# Side-chain changes in an antibody Fv against a putative gamma-glutamylcyclotransferase

The target, a putative gamma-glutamylcyclotransferase from Chloroflexota: MFNILFTYGTLQYPDVQQAVFGRVTQMTPDILDGFIKEQIVLGDNSYPIIRQNPKTFVIGKRMQVTPEELVLIDRYETSAYRRIRVTLRSGLSAWVYCE

The starting Fv: VH: EVQLVQSGAEVKKPGESLRISCKGSGYTGPGLKIEWVRQMPGKGLEWMGDIQLHKGTTTYSPSFQGHVTISADKSISTAYLQWSSLKASDTAMYYCARAESEDIPGLLYWGQGTLVTVSS VL: DIVMTQTPLSLPVTPGEPASISCKSSQSLLDEDYGLQSLTWYLQKPGQSPQLLIYWADYQASGVPDRFSGSGSGTDFTLKISRVEAEDVGVYYCQNHKRSPYTFGQGTKLEIK

Computed backbone of the complex, before any changes:
Amino acid sequence: MFNILFTYGTLQYPDVQQAVFGRVTQMTPDILDGFIKEQIVLGDNSYPIIRQNPKTFVIGKRMQVTPEELVLIDRYETSAYRRIRVTLRSGLSAWVYCE
Amino acid sequence: EVQLVQSGAEVKKPGESLRISCKGSGYTGPGLKIEWVRQMPGKGLEWMGDIQLHKGTTTYSPSFQGHVTISADKSISTAYLQWSSLKASDTAMYYCARAESEDIPGLLYWGQGTLVTVSS
Amino acid sequence: DIVMTQTPLSLPVTPGEPASISCKSSQSLLDEDYGLQSLTWYLQKPGQSPQLLIYWADYQASGVPDRFSGSGSGTDFTLKISRVEAEDVGVYYCQNHKRSPYTFGQGTKLEIK
């Protein structure tokens, strides 16, 4: 079974992917309905975060990751985010980091 | 809350230089842009160009390329619009604006505008 | 460059009546990666900065009254006001966000007659 991750933030960048899980992967555009993208302040910086909102959607990218890579990504996202299972507009089941 | 505060109105003569500013709060995150829009007296809106604050990358409308310089100082969350030699036709209201995020294409936040008057 | 053409340029309306503004682009505004229309609508009330009304052709910005709606695809877009109110007076602009330069339409001046 493939692990699919939907990303809407810094994990879209190749240098972040390389630093976090040691490779750069292919990504495919997708949409997550029923969420809104906002900002959260962590330390001195602001980062994207999503929360439920039935009137809008979030654009982003989906990528395939291994269970081991998800552990590395969980550390990168820290306790500021939690990971949940969602259905993307494409119909694919995916993990996403949210509030 | 995101706010964009622009520098005050300017009265200048043809041939003078000018730099106007747009100071934002909440400038963070890669990919965010400050966009500049001109409105000549009694006329519509014209997109001039933008700057992506983290990379410093600028994009200009062909109508403004070579006529203005867009720049920024990320350390103080400020974008600039600059002329090296003003013309009377530069008389206009100048707005800075930005989107909520790079994913939402509309310009949600607008500065109050800077009126530039160029006359002899 | 994508040319944005608004009609009408002047729109006198009676309060309580519907209003409709057309915006046509010289090229498709479809974002093929996401299947979304890269078209925005703004209102500039007299003496004010522009304010965002609609993004992605048919999504209302926060705080925008439900009487404003957007529709359209490809090259043909419409802004509708179901019942015009006095506070809706101003100039309406569409804007291309498909590709730079992110051009505006000429504007449609809505007035109460």

In the starting model, the light chain covered target strand residues Pro29 to Ile31, Phe57, Ile59 and Gly60. The heavy chain reached target Lys37 and Ile59 through CDR-H3, and target Tyr13 and Ser46 through CDR-H1.

All structures and outcomes here were predicted by computation, and none was tested experimentally. Numbering is sequential along each chain, with antibody residues labelled heavy or light. Each variant was built on and compared with the reference, meaning the best design up to that point.

## Heavy p.Gly29Ala, p.Pro30Arg and p.Asp103Lys

This variant's predicted affinity for the target decreased sharply, and no reliable binding pose emerged. Heavy Pro30 had rested on target Tyr13, while heavy Asp103 had formed a salt bridge with target Lys37. Placing a lysine opposite a lysine probably caused repulsion, though the CDR-H1 changes could also have contributed.

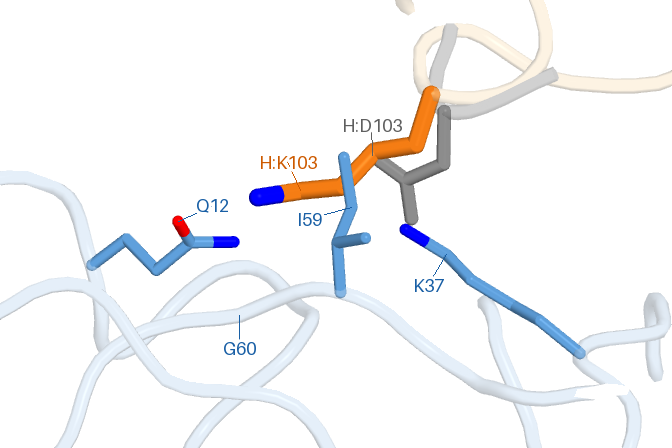
Heavy p.Asp103Lys overlaid on the earlier pose, with the old side chain gray, the new one orange and target residues, including Lys37 and Ile59, blue. Here and below, any dashes link polar atoms that lie close in one sampled model; the description keeps to bonds found in a majority of the models.

## Heavy p.Gly31Leu and p.Pro105Arg

Under this variant, interaction with the target was predicted to be disfavoured. Heavy Leu31 reached target Tyr13, where glycine had made no lasting contact, but neither proline nor arginine at heavy 105 engaged the target. The pose shifted, adding polar contacts from CDR-H3 and separating light Trp56 from target Phe57. Removing the proline may have altered the shape of CDR-H3.

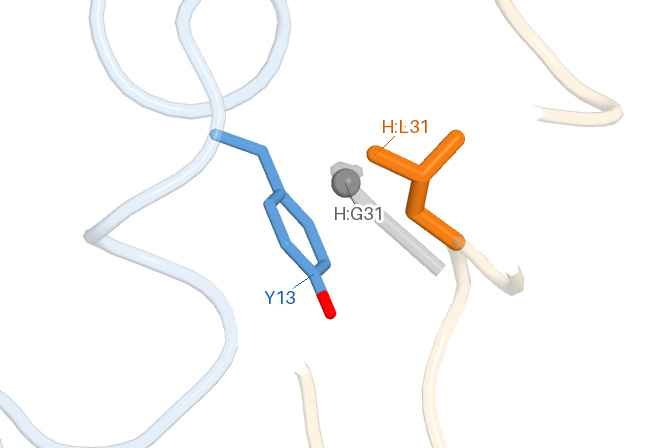
Heavy p.Gly31Leu beside target Tyr13, with the earlier binder overlaid on the new pose.

## Heavy p.Gly31Leu and p.His54Arg

With these changes made, modelled recognition of the target improved, and both were carried forward. Heavy Leu31 again lay against target Tyr13. In CDR-H2, heavy His54 had lacked a stable partner, whereas the longer, positively charged arginine formed a salt bridge with Asp15 on a target helix. Light Leu36 lost contact with target Ile31. Since the same leucine had just appeared in a weaker variant, the salt bridge was a tempting explanation, but neither change was tried alone.

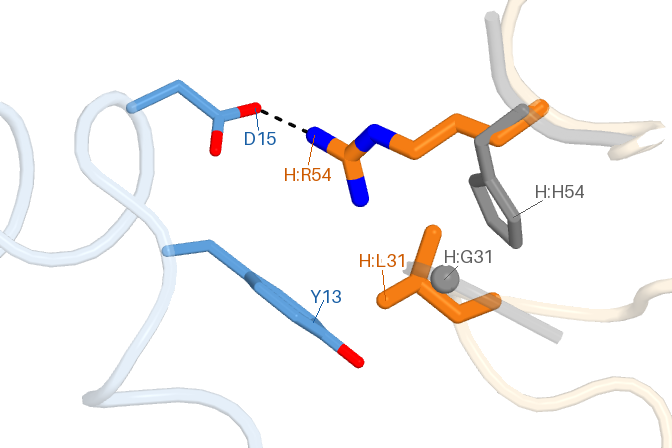
Heavy p.His54Arg and p.Gly31Leu with target Tyr13 and Asp15, shown in the new pose.

## Heavy p.Leu31Val and p.Arg54Phe

This pair left the predicted hold on the target looser than in the reference. The shorter heavy Val31 no longer reached target Tyr13. Heavy Phe54, having no charge, gave up the salt bridge to target Asp15 and settled against target Ser46 in a shifted pose, while heavy Tyr27 lost that serine. Both reach and charge seemed to matter here.

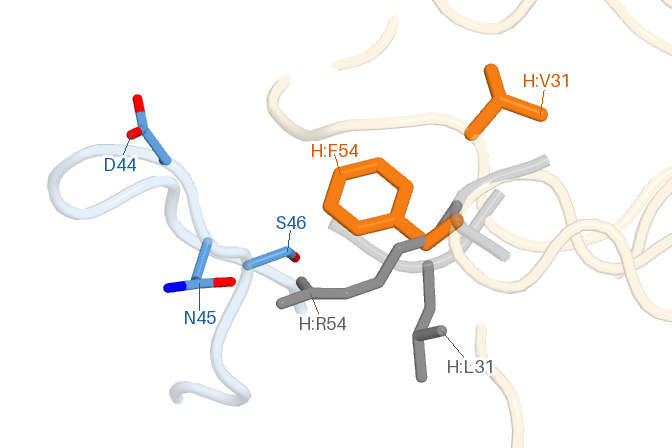
Heavy p.Arg54Phe and p.Leu31Val with target Asp44, Asn45 and Ser46, shown in the new pose.

## Heavy p.Tyr27His, p.Pro30Ile and p.Ser101Ile

In a word, the prediction was better, and all three changes entered the reference. Heavy Tyr27 had leaned on target Ser46; histidine instead met target Val41 and Asp44, hydrogen bonding to the latter's backbone. Heavy Pro30 had by then been touching target Thr10; isoleucine lay against target Tyr47 and made a backbone-to-backbone hydrogen bond with target Ser46. Proline lacks an amide hydrogen and restricts the backbone, so replacing it may have helped the loop pair with this strand.

Heavy Ile101 traded serine's hydrogen bond to target Lys37 for packing along target Lys37, Glu38 and Gln39. The gain belonged to the changes as a set.

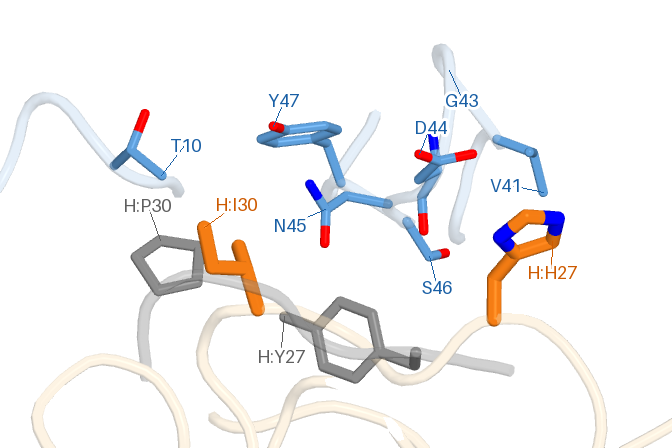
Heavy p.Tyr27His and p.Pro30Ile with target Thr10, Val41, Asp44, Ser46 and Tyr47.

## Light p.Leu36Asp

The light p.Leu36Asp variant's computed affinity fell steeply, and the antibody could not be placed with confidence. This CDR-L1 leucine had covered target Phe57. Aspartate is costly to strip of water and offers an aromatic face little in return, which probably explained the loss.

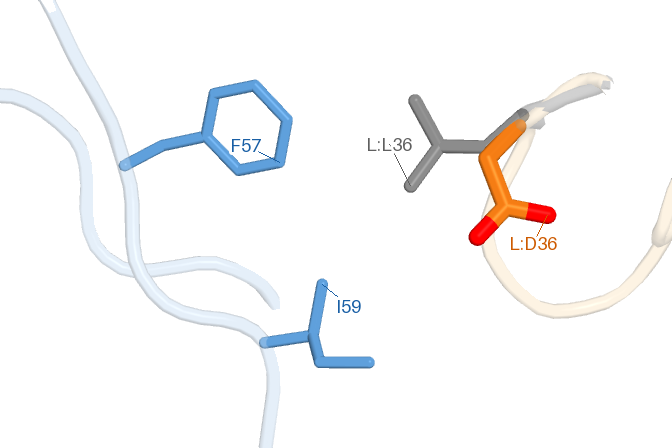
Light p.Leu36Asp overlaid on the earlier pose, near target Phe57 and Ile59.

## Heavy p.Ile30Glu and p.Arg54Ile

Binding was disfavoured in the model of this variant. Heavy Glu30 only grazed target Ser46, losing isoleucine's backbone hydrogen bond and its packing against target Tyr47. Heavy Ile54 kept neither arginine's salt bridge to target Asp15 nor its contact with target Tyr13. A new hydrogen bond from the heavy Gly29 backbone to target Ser46 apparently did not compensate.

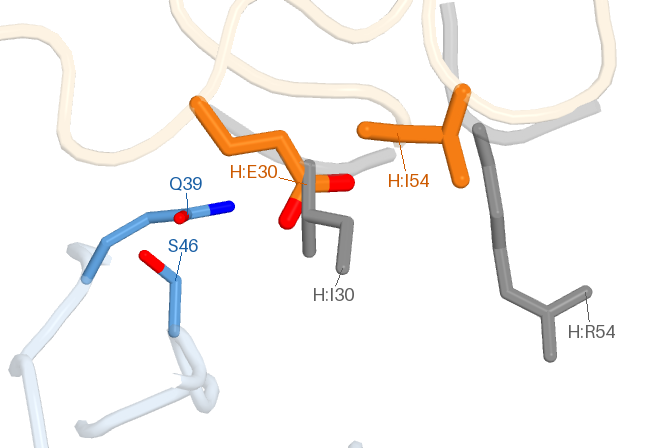
Heavy p.Ile30Glu and p.Arg54Ile with target Gln39 and Ser46, shown in the new pose.

## Light p.Tyr34Asn

Once light p.Tyr34Asn was made, predicted recognition deteriorated severely. The CDR-L1 tyrosine had spread across target Pro29, Asp30, Ile31 and Ile59 and hydrogen bonded to the backbone of target Gly60. Asparagine merely brushed the isoleucines, and seemed too small and polar for this largely hydrophobic patch. New hydrogen bonds between CDR-H1 and target Ser46 did not rescue it.

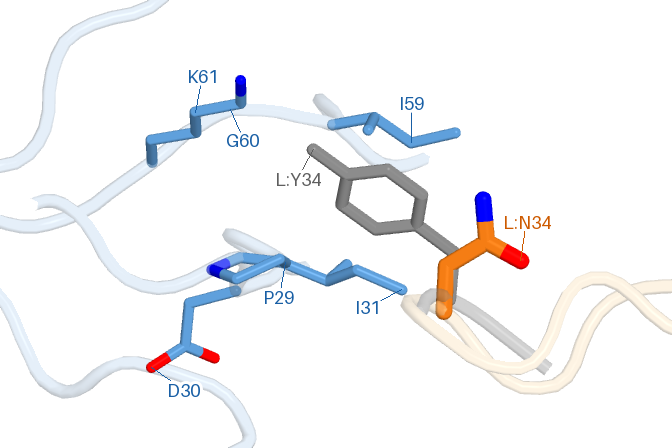
Light p.Tyr34Asn among target Pro29, Asp30, Ile31, Ile59 and Gly60.

## Heavy p.Ile101Ser and light p.Asp33Glu

These changes loosened the modelled hold relative to the reference. Heavy Ser101 recovered its hydrogen bond to target Lys37 but surrendered isoleucine's packing along that strand. Light Glu33 stayed on target Pro29 and added a salt bridge to target Lys61. Heavy Glu100 also gained hydrogen bonds to target Gln39, while light Tyr34 lost target Asp30. The added polar contacts, which compete with water, may have been worth less than the lost packing.

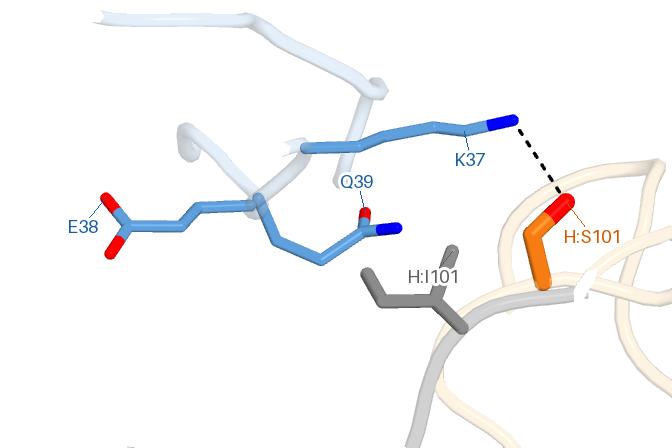
Heavy p.Ile101Ser beside target Lys37, Glu38 and Gln39.

## Light p.Leu36Phe

My one-word summary of the prediction for light p.Leu36Phe would be better, and this variant became the reference. Both side chains sat against target Phe57, so ring-to-ring packing plausibly gave the closer fit. The contacts alone did not explain the gain: light Tyr59 left target Phe57, light Tyr34 left target Asp30 and heavy Ile101 left target Gln39.

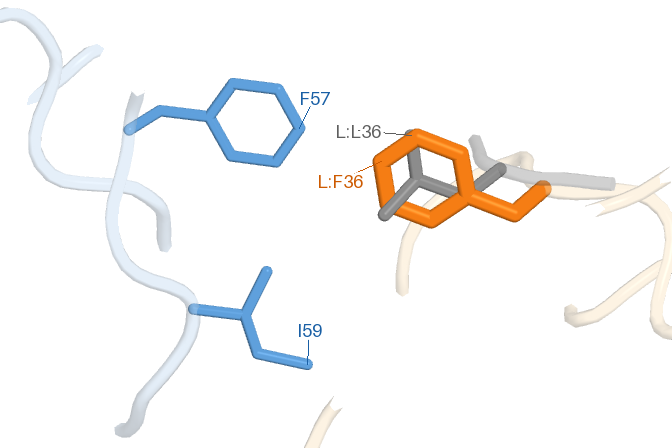
Light p.Leu36Phe beside target Phe57 and Ile59.

## Light p.Tyr34Ser

The light p.Tyr34Ser variant's expected affinity decreased greatly. Serine retained neither tyrosine's packing nor its hydrogen bond to target Gly60, and the antibody adopted a different pose. As with asparagine, a small polar group appeared unable to stand in for the ring.

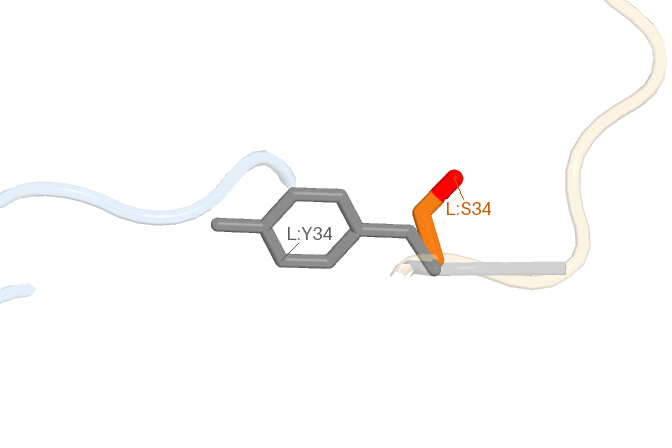
Light p.Tyr34Ser in the new pose, with the earlier binder overlaid.

## Heavy p.His27Arg and p.Glu102Asp, light p.Tyr34Leu

Under this combination, the computed interaction was disfavoured. Heavy Arg27 kept histidine's contacts with target Asp44 but lost target Val41. Heavy Asp102 preserved the salt bridge to target Lys37, although heavy Ile101 came off that lysine. Light Leu34 covered the hydrophobic patch but could not hydrogen bond to target Gly60. The decline was milder than with asparagine or serine there, suggesting that nonpolar bulk did part of tyrosine's job, though the other changes blurred the comparison.

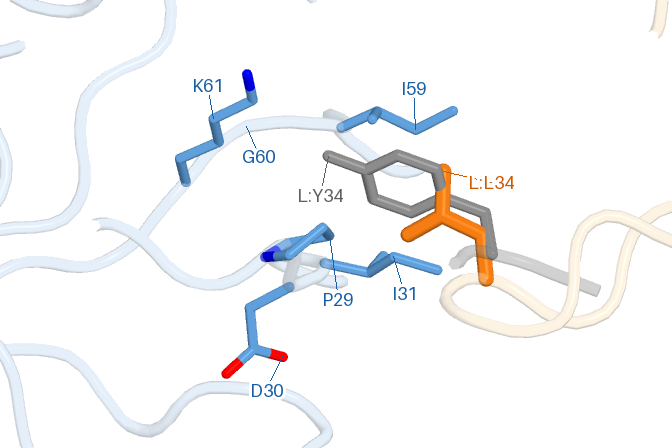
Light p.Tyr34Leu among target Pro29, Asp30, Ile31, Ile59 and Gly60.

## Heavy p.Leu31Tyr and p.Glu102Asp

With this pair in place, predicted recognition deteriorated markedly. In the reference, heavy Leu31 nestled among target Gly9, Thr10, Tyr13 and Pro48. Tyrosine kept those neighbours and added hydrogen bonds to the target backbone. Heavy Asp102, however, lost glutamate's salt bridge to target Lys37 and only skimmed target Tyr13. Aspartate had held that bridge in the previous variant, so its shortness was an incomplete explanation; the bulky tyrosine may have disturbed the local fit.

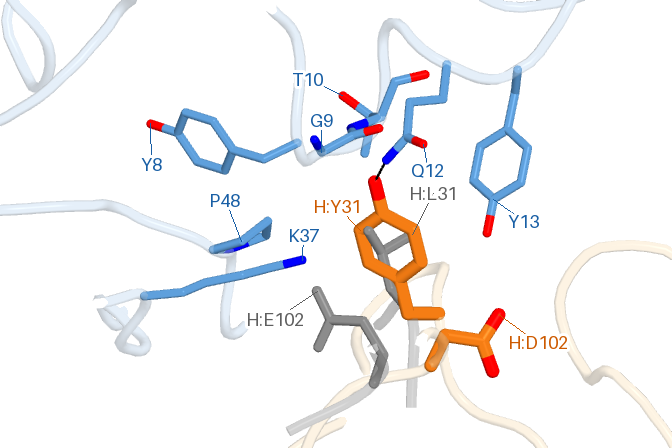
Heavy p.Leu31Tyr and p.Glu102Asp with target Gly9, Thr10, Tyr13, Lys37 and Pro48.

## Heavy p.Lys55Met and p.Asp103Leu

These changes left the predicted hold far looser, with no trustworthy pose. Heavy Lys55 had paired with target Asp15, and heavy Asp103 with target Lys37 while also touching target Ile59. The replacements were roughly similar in size but uncharged, which pointed to lost charge pairing without showing which site mattered more.

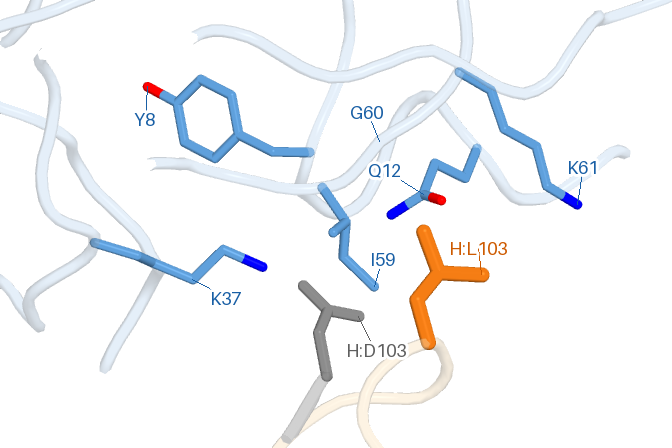
Heavy p.Asp103Leu near target Lys37, Ile59 and Lys61.

## Heavy p.Lys55Tyr and light p.Trp56His

Put briefly, this variant was predicted to be much worse. Heavy Tyr55 replaced the salt bridge to target Asp15 with a hydrogen bond and packing. In CDR-L2, light His56 lost tryptophan's contact with target Phe57, probably because of its smaller ring, and scarcely reached target Ile59. CDR-H1 also lost its hydrogen bonds to the backbone of target Asp44 and Ser46.

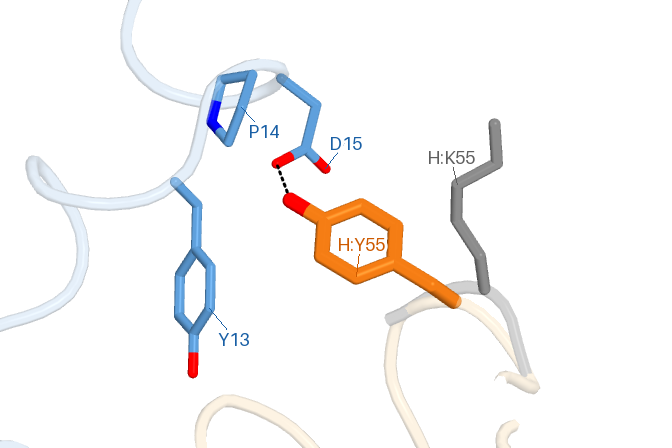
Heavy p.Lys55Tyr with target Tyr13, Pro14 and Asp15, shown in the new pose.

## Heavy p.Gly29Glu and light p.Phe36Ile

This variant's modelled affinity dropped substantially, for reasons the direct contacts left unclear. Heavy Glu29, like glycine, hardly met target Gln39 and Ser46, and light Ile36 still touched target Phe57. Nearby, heavy Thr28 gained backbone hydrogen bonds while heavy His27 lost its bond to target Asp44. A rearranged CDR-H1, the missing aromatic ring or both could have been responsible.

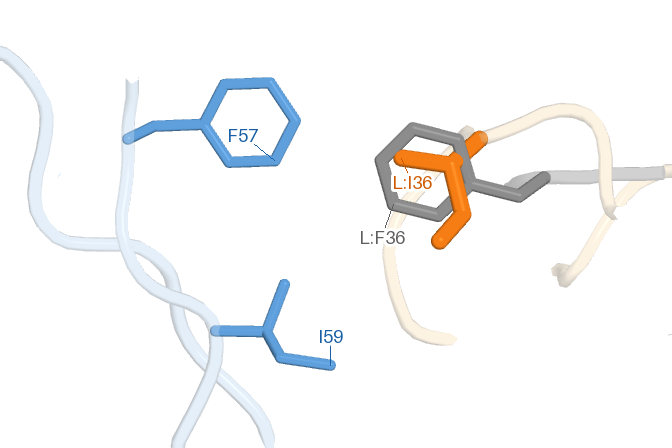
Light p.Phe36Ile beside target Phe57 and Ile59.

## Heavy p.Ile30Leu and p.Ile101Leu, light p.Phe36Met

Under these changes, interaction was predicted to be strongly disfavoured. Heavy Leu30 lost isoleucine's packing against target Asn45 and Tyr47 and its backbone bond to target Ser46. Its neighbour, heavy Leu31, came away from target Gly9, Tyr13 and Pro48. Heavy Leu101 kept target Lys37 and added Gln39, and light Met36 remained on target Phe57. The visible losses thus centred on CDR-H1, hinting that isoleucine's branching near the backbone helped shape the loop.

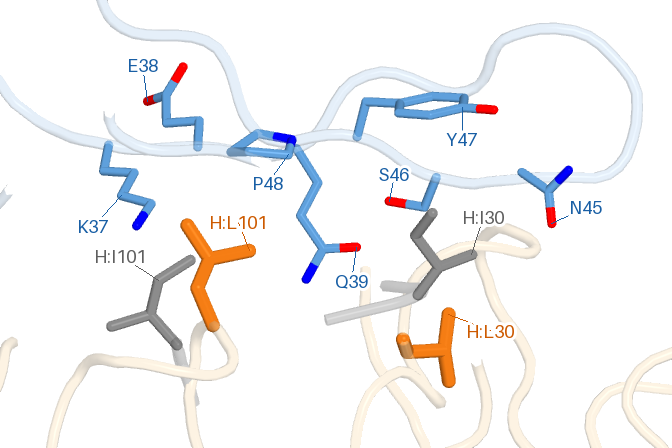
Heavy p.Ile101Leu and p.Ile30Leu with target Lys37 to Gln39 and Asn45 to Pro48.

## Heavy p.Lys55Tyr

When heavy p.Lys55Tyr was made alone, computed recognition deteriorated sharply. Tyrosine lay against target Tyr13 and Asp15 and hydrogen bonded to the aspartate, but lysine's salt bridge was gone. Heavy His27, Leu31 and Arg54 also shed contacts. This change was therefore sufficient for a large predicted loss, most likely because a neutral hydroxyl could not replace the positive charge.

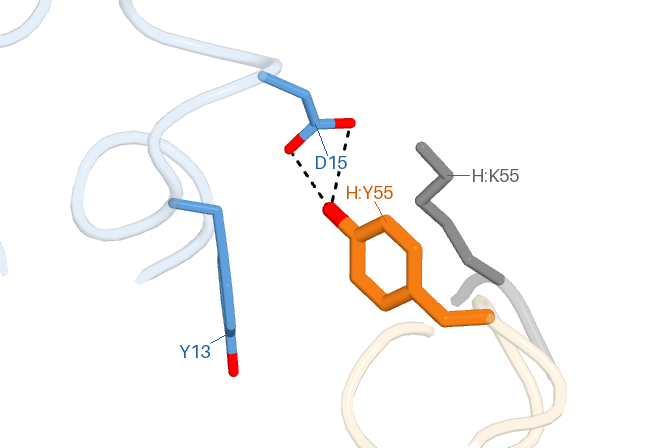
Heavy p.Lys55Tyr beside target Tyr13 and Asp15.

## The resulting design and the target's preferences

The best design overall: VH: EVQLVQSGAEVKKPGESLRISCKGSGHTGILLKIEWVRQMPGKGLEWMGDIQLRKGTTTYSPSFQGHVTISADKSISTAYLQWSSLKASDTAMYYCARAEIEDIPGLLYWGQGTLVTVSS VL: DIVMTQTPLSLPVTPGEPASISCKSSQSLLDEDYGFQSLTWYLQKPGQSPQLLIYWADYQASGVPDRFSGSGSGTDFTLKISRVEAEDVGVYYCQNHKRSPYTFGQGTKLEIK

It carried heavy p.Tyr27His, p.Pro30Ile, p.Gly31Leu, p.His54Arg and p.Ser101Ile, plus light p.Leu36Phe. It was predicted to be far better than the starting Fv, with a confidently modelled interface.

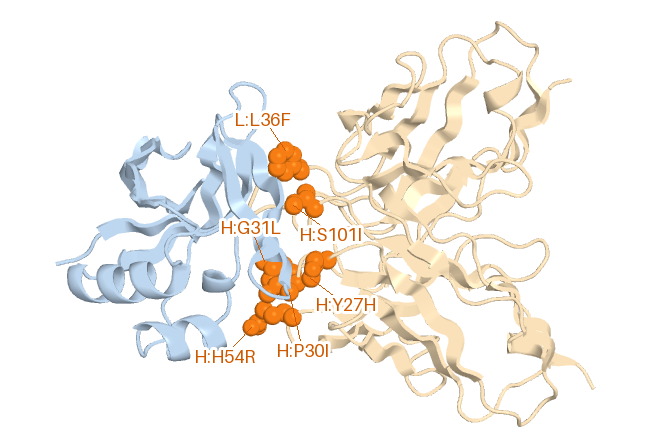
The whole final complex, with the target pale blue, the binder pale orange and side chains that differ from the start as orange spheres.

On the light chain, the predictions favoured aromatic side chains: Tyr34 to cover target Pro29, Ile31 and Ile59 and bond to the Gly60 backbone, and Phe36, alongside Trp56, against target Phe57. On the heavy chain, they favoured complementary charge, with Arg54 and Lys55 facing target Asp15, and Glu102 and Asp103 facing target Lys37. They also favoured closely fitted shapes: heavy His27 and Ile30 along target Val41 to Tyr47, heavy Leu31 between target Tyr13 and Pro48, and heavy Ile101 on target Lys37.

The evidence was cleanest for light 34, light 36 and heavy 55, each of which was changed alone. The predictions argued against small polar residues or charge on the hydrophobic patches, against neutralising or reversing the salt bridges, and against assuming that similar hydrophobic side chains were interchangeable.